# A nanobody on the strands of a DUF6385 domain

The surface this nanobody covers is a group of β-strands and their neighboring loops, where polar and charged side chains mix with small hydrophobic patches. It belongs to a DUF6385 domain-containing protein from Brockia lithotrophica.

Target sequence: MRKTWRRPKCWPACRRPRIWPTIVWNVLPPFCLGPAFHEEFFPNVSVTYERLELLAQRTALDTMYSYAVVNRGEAPVVAQVEISPDGVHYAPDESISVQPHTTGVLVPKRYLRYTRLVLRTLQPAQMSLVDVYFQAQTRMQTDR

Starting nanobody: EVQLVESGGGLVQAGGSLRLSCVASGITIENDLMAWYRQPPGNERDWVATIVSGGTDYADSVKGRFTVSRDNAKNTLYLQMNSLEPEDTATYYCWDLYYRIWGQGTLVTVSS

Backbone model:
Amino acid sequence: MRKTWRRPKCWPACRRPRIWPTIVWNVLPPFCLGPAFHEEFFPNVSVTYERLELLAQRTALDTMYSYAVVNRGEAPVVAQVEISPDGVHYAPDESISVQPHTTGVLVPKRYLRYTRLVLRTLQPAQMSLVDVYFQAQTRMQTDR
Amino acid sequence: EVQLVESGGGLVQAGGSLRLSCVASGITIENDLMAWYRQPPGNERDWVATIVSGGTDYADSVKGRFTVSRDNAKNTLYLQMNSLEPEDTATYYCWDLYYRIWGQGTLVTVSS
């Protein structure tokens, strides 16, 4: 056994555990667990000195996910990941500062059911324009 | 009560050093994006330094002279100010992005 082996080499692959070769597979259909990519894109986000909360992502089933912040403007933009068990009560996680005309990447240290990105410039007269990517791998389960 | 309290300001000669402290009470600041701002007399509040999870960033006017740091055990944000110049004279404020709060400020006066 295995193993290792739980990850099939070819994706997506449906495999029965080697311990279920005979009776169980006649009664229960096999189901596949494989990675799925999902993303959300927030183009042309105007970031000012006012705190901006992007729409939260449902991250309960994500095995890994990242934010990328592409700063296309002339002011630095600060970004903080916030995580929440219920979509109402958030806690701070990782943060970065993204310089003008650069790309920053944020990978949360911890996960909860919901994750959002909070953005802001550092001075009242500053504004910038960013593109934000949320990209995640999740487990996809197919049911009968 | 949730608050940030700055201290360590005072009168200092040009070329001198000063360390500001920002003690948080009623909250934990360990993972927060935090910053120092300053308001020179008769002017608007200007950004000075930011601390994020993996690093720090500084306004050009203070880069190389100021250092921001955080002591999680003491729930305190610091600003080490070296090679002070008269134009650094200001009231210094700490700020927390998540809690959306400012401290009351501490005055730094740098004399020639």

All structures and binding outcomes here are computational predictions, not experimental measurements. Numbering runs sequentially along each chain, with no antibody scheme. Each step makes one replacement in the nanobody and is compared with the best design so far.

## Around the target's Pro92

Step 1 is p.Asp32Gly in CDR1, where the aspartate only grazes the target's Gln80 and Pro92. The design ranks worse, so the starting design stays. No reliable binding pose emerges, and there are no new contacts to read. Glycine allows more backbone conformations and may loosen the loop.

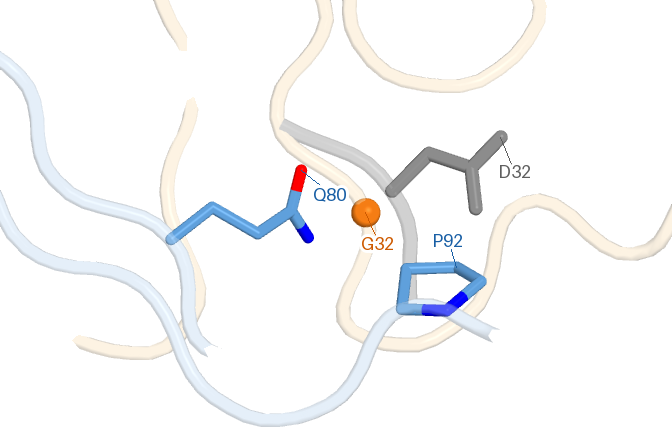
The p.Asp32Gly replacement near the target's Gln80 and Pro92, with the old side chain gray, the new residue orange and the target blue. Here and below, any dashes link polar atoms that lie close in one sampled model; the text counts only contacts that most of the models share.

Step 2, p.Tyr98Phe, removes a hydroxyl from CDR3. The tyrosine rests on the target's Glu82, Tyr90, Ala91 and Pro92 and hydrogen-bonds to the backbone of Tyr90. Predicted affinity rises sharply, and Phe98 is carried forward.

The new ring covers the same residues without that bond. Elsewhere, the binder's Leu97 gains contact with the target's Gln80, while the binder's Tyr37 loses its hydrogen bond to the target's Arg120. Burying a hydroxyl means stripping away its water, and the tyrosine's bond may not repay that cost.

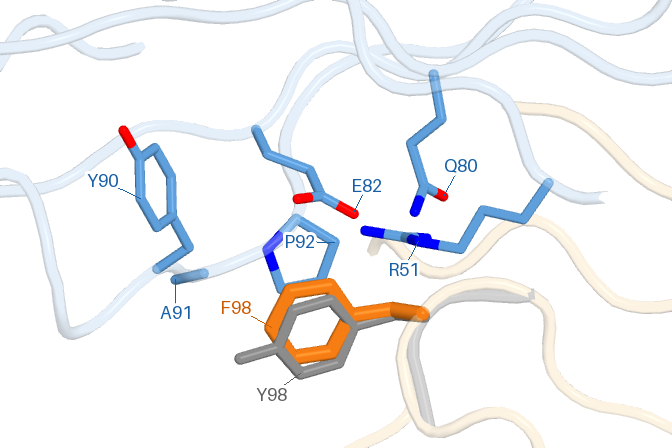
The p.Tyr98Phe replacement beside the target's Glu82, Tyr90, Ala91 and Pro92.

## CDR2 and the strand beside it

In step 3, p.Gly54Thr adds a side chain to a CDR2 position that just brushes the target's Ser95. Predicted affinity holds about level. Threonine reaches the target's Ile96, but this contact apparently adds little, and Gly54 stays.

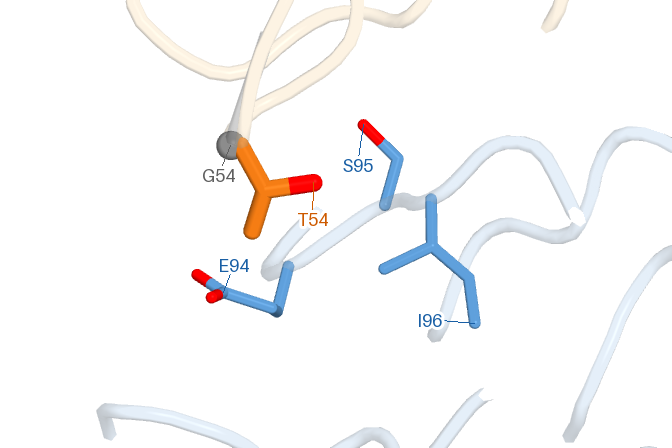
The p.Gly54Thr replacement next to the target's Glu94, Ser95 and Ile96.

Step 4 is p.Asp57Asn, which neutralizes a CDR2 aspartate hydrogen-bonded to the target's Ser97 and Gln99. The result is a large predicted loss.

Asparagine keeps the bond to Ser97 but not to Gln99. The binder's Trp47 also loses a backbone hydrogen bond to the target's Gln123, and the binder's Leu97 leaves the target's Gln80. The amide may disturb how the nanobody sits, though these contacts do not settle the cause. Asp57 remains.

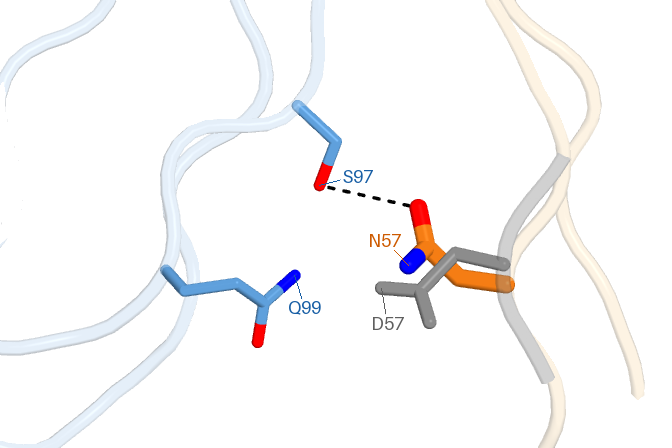
The p.Asp57Asn replacement facing the target's Ser97 and Gln99.

## Where the three loops meet the strands

Step 5, p.Phe98Leu, puts an aliphatic side chain in place of the ring lying on the target's Glu82, Tyr90, Ala91 and Pro92. Predicted affinity falls steeply, and the model cannot place the nanobody with confidence. Leucine is hydrophobic too, so the patch probably needs the broad, flat face of a ring.

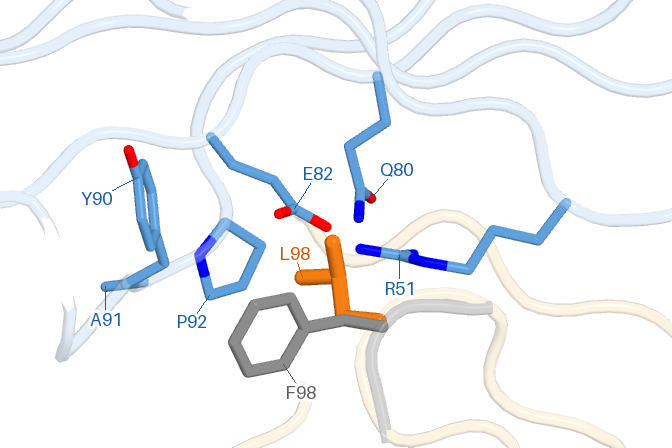
The p.Phe98Leu variant laid onto the earlier design's pose, near the target's Glu82, Tyr90, Ala91 and Pro92.

Step 6 tries p.Ser53Arg in CDR2. The serine nestles against the target's Glu94 and Ser95 and hydrogen-bonds to both, with its own backbone also bonded to Ser95. This variant ranks far worse and has no dependable pose. Although arginine could in principle pair with a glutamate, it is likely too long for such a close fit.

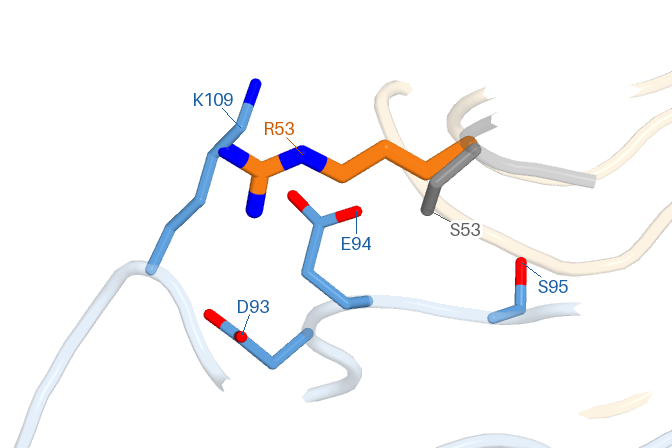
The p.Ser53Arg variant laid onto the earlier design's pose, near the target's Asp93, Glu94 and Ser95.

Step 7 is p.Asn31Leu, at a CDR1 residue that currently leans on the target's Asp93. The ranking hardly moves. Leucine touches Asp93 as well, while the binder's Tyr37 loses contact with the target's Tyr49. Position 31 seems not to depend on its amide, but with no gain, Asn31 stays.

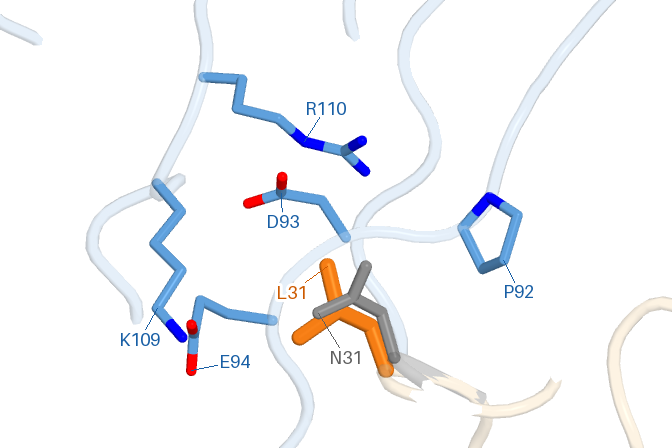
The p.Asn31Leu replacement beside the target's Pro92, Asp93 and Glu94.

With p.Ser53Asn, step 8 offers another polar side chain in place of the serine bonded to the target's Glu94 and Ser95. A large predicted loss follows, with no trustworthy pose. Asparagine can form hydrogen bonds, but it is bulkier and holds its polar atoms farther out. As with arginine, size and geometry are the likely problem.

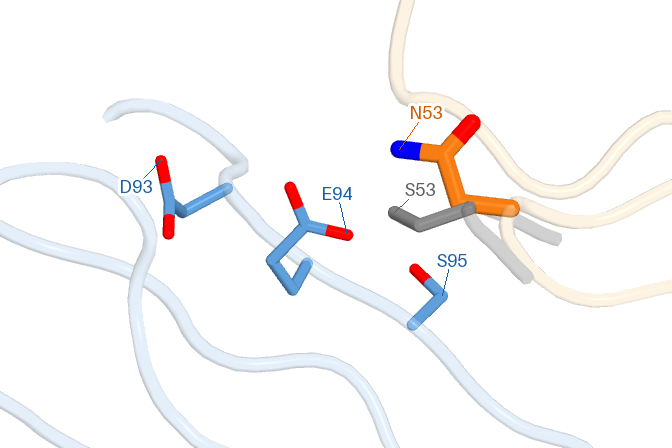
The p.Ser53Asn replacement near the target's Asp93, Glu94 and Ser95.

## CDR1 and CDR3 near the target's Gln80

Step 9 makes p.Asp32Thr, where the aspartate in the best design so far rests against the target's Pro92. Predicted affinity rises, and Thr32 joins Phe98 in the design carried forward.

Threonine also sits on Pro92, and the binder's Leu97 loses contact with the target's Gln80, so no added contact explains the gain. An uncharged side chain with a methyl group may suit the proline ring better. Glycine also removes the charge yet ranks worse, which suggests that having a side chain matters too.

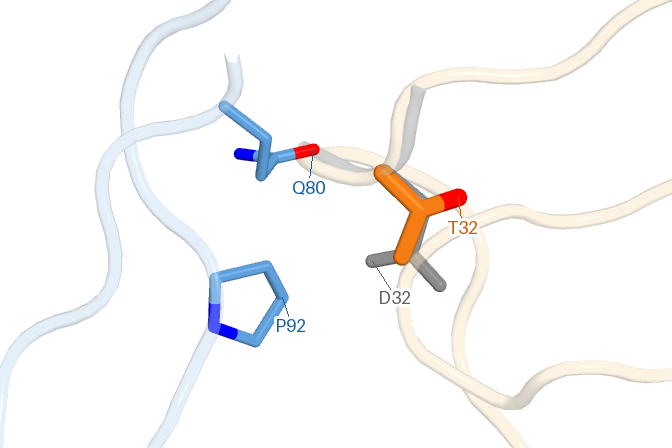
The p.Asp32Thr replacement by the target's Gln80 and Pro92.

Step 10, p.Leu97Phe, enlarges a CDR3 residue that touches the target's Val118. There is no clear predicted gain or loss. The ring spreads across the target's Gln80, Val118, Leu119 and Arg120, while the binder's Asn31 loses contact with the target's Pro92. Wider coverage may be offset by small shifts nearby, and Leu97 stays.

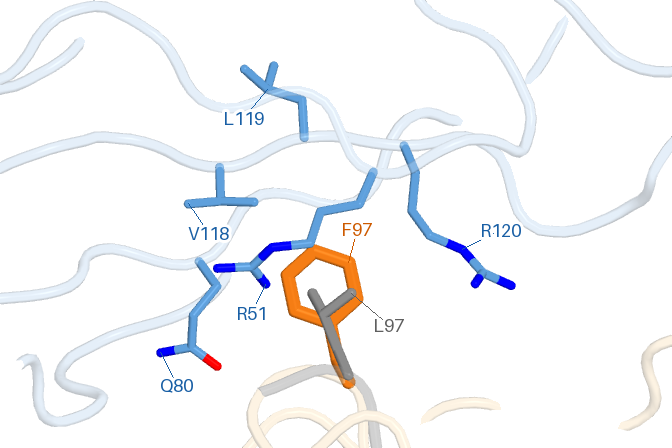
The p.Leu97Phe replacement among the target's Gln80, Val118, Leu119 and Arg120.

Step 11 is p.Phe98Val, shrinking the side chain that covers the target's Glu82, Tyr90, Ala91 and Pro92. The design ranks far worse. Valine touches Gln80, Glu82 and Pro92 but no longer reaches Tyr90 or Ala91. Together with leucine, it suggests that a smaller hydrophobe leaves this patch poorly covered.

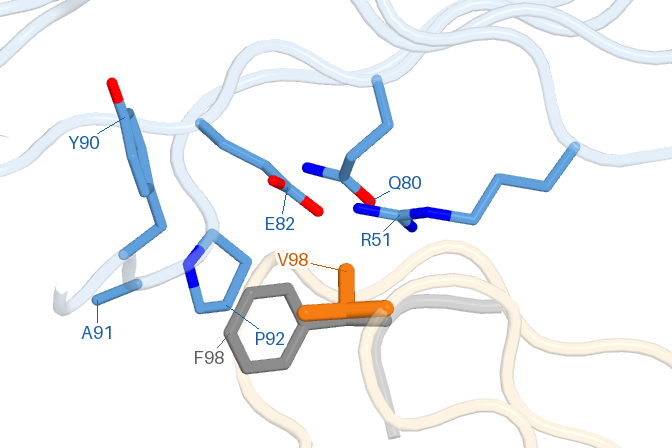
The p.Phe98Val replacement near the target's Gln80, Glu82, Tyr90, Ala91 and Pro92.

For step 12, the replacement is p.Asn31Ser. Asn31 now lies on the target's Pro92 and hydrogen-bonds through its backbone to Gln80. Predicted affinity is essentially unchanged, so asparagine stays. Serine only skims the target's Gln80, Pro92, Asp93 and Arg110, and the binder's Leu97 regains contact with Gln80. Close contact at position 31 appears dispensable.

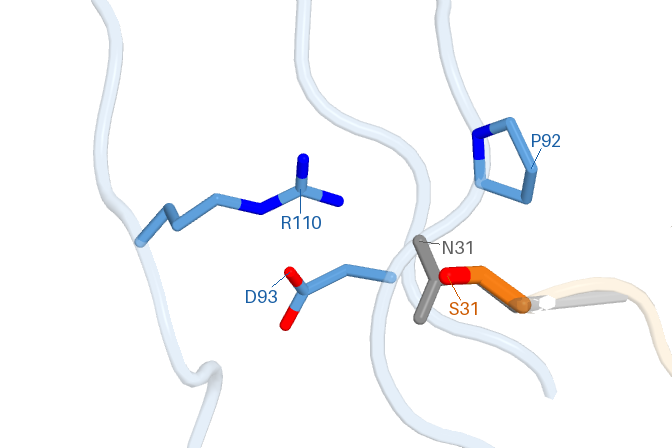
The p.Asn31Ser replacement near the target's Pro92, Asp93 and Arg110.

## Along the target's Tyr90 to Gln99

Step 13 applies p.Ser53Arg to the design carrying Thr32, where the serine still bonds to the target's Glu94 and Ser95. Predicted affinity falls a long way, again without a credible pose. The change in CDR1 apparently makes no more room for arginine against this strand.

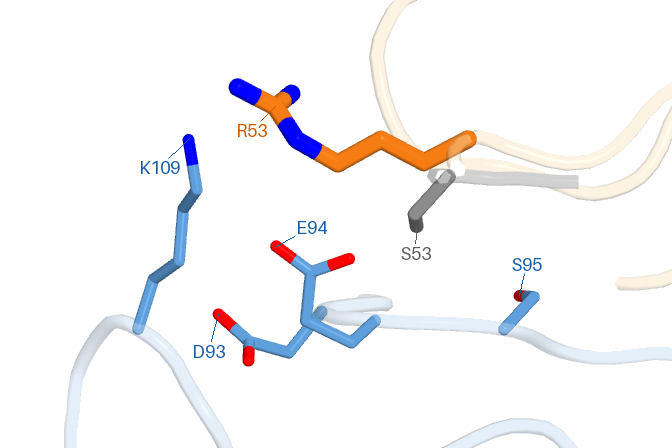
The p.Ser53Arg replacement by the target's Asp93, Glu94 and Ser95.

Step 14, p.Asn31Val, changes the residue that touches the target's Pro92 and forms a backbone bond to Gln80. This gives a predicted loss.

Valine keeps the Pro92 contact but not the hydrogen bond, and the binder's Leu97 touches Gln80 again. Serine lacks that bond too and holds level, so the contacts alone do not explain the result. Unlike asparagine, serine or leucine, valine branches right next to the backbone, which may strain the loop here.

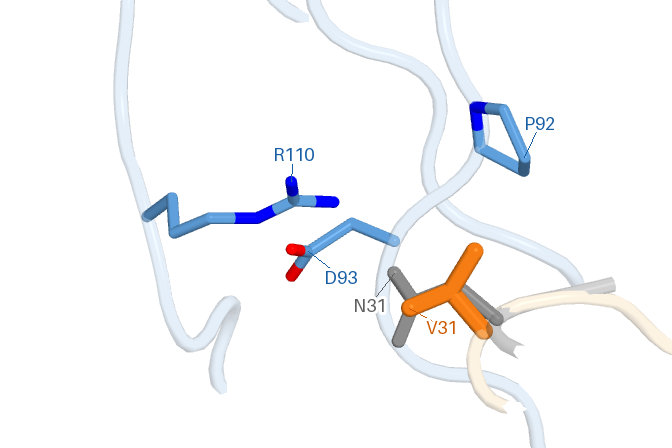
The p.Asn31Val replacement beside the target's Pro92, Asp93 and Arg110.

In step 15, p.Phe98Arg brings a positive charge to the position resting on the target's Glu82, Tyr90, Ala91 and Pro92. The predicted loss is large, and the pose is too uncertain to interpret. Any attraction to Glu82 probably cannot make up for exchanging a rigid, nonpolar ring for a flexible, charged chain.

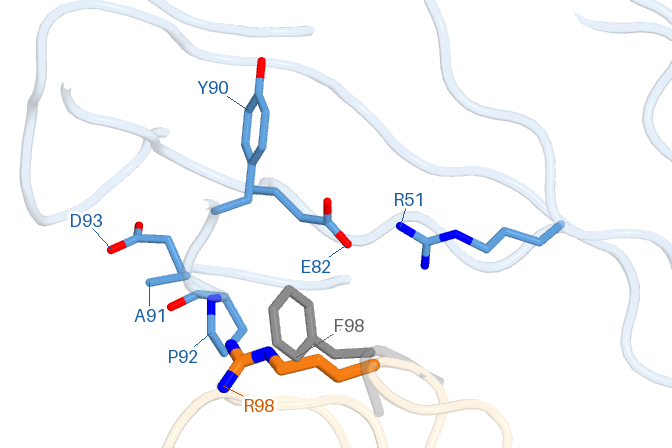
The p.Phe98Arg variant laid onto the earlier design's pose, near the target's Glu82, Tyr90, Ala91 and Pro92.

Step 16 is p.Asp57Thr, at an aspartate that now hydrogen-bonds only to the target's Gln99. The variant ranks about the same, and Asp57 stays.

Threonine makes only faint contact with the target's Ser97 and Gln99, so neither the charge nor the hydrogen bond seems essential. Why asparagine fares so much worse remains unclear, especially as it is tested before Thr32 is present.

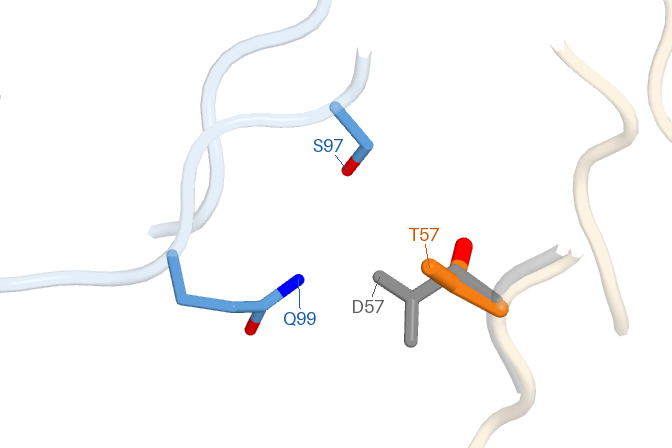
The p.Asp57Thr replacement opposite the target's Ser97 and Gln99.

## The whole interface

The best design overall carries p.Asp32Thr/p.Tyr98Phe. It ranks far better than the start, and its modeled interface is moderately confident.

Final nanobody: EVQLVESGGGLVQAGGSLRLSCVASGITIENTLMAWYRQPPGNERDWVATIVSGGTDYADSVKGRFTVSRDNAKNTLYLQMNSLEPEDTATYYCWDLFYRIWGQGTLVTVSS

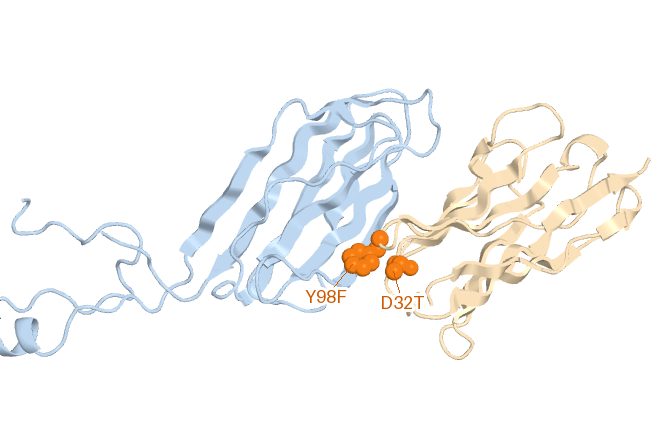
The final complex, with the target pale blue, the nanobody pale orange and the side chains that differ from the start as orange spheres.

Several binder residues support this interface but are never varied, so their preferences are unknown. Leu33 lies on the target's Val78 and Ser95, Val52 on Ser95 and Ile96, and Trp95 on Arg120. The framework's Tyr37 and Trp47 both meet the target's Leu122. The binder's Arg100 forms a salt bridge with the target's Glu53, despite the like charges of Arg51 and Arg116 nearby.

The predictions favor two anchors. Binder position 98 does best with phenylalanine over the target's Glu82, Tyr90, Ala91 and Pro92, ahead of tyrosine and well clear of leucine, valine or arginine. Position 53 favors a small serine bonded to the target's Glu94 and Ser95, with the larger asparagine and arginine best avoided.

Beside the target's Pro92, the models prefer a compact, uncharged threonine at binder position 32. They tolerate leucine or serine at 31, threonine at 54 or 57 and phenylalanine at 97, without a clear gain. They disfavor valine at 31, glycine at 32 and asparagine at 57. On this surface, predicted affinity seems to depend more on the fit of each side chain than on adding contacts.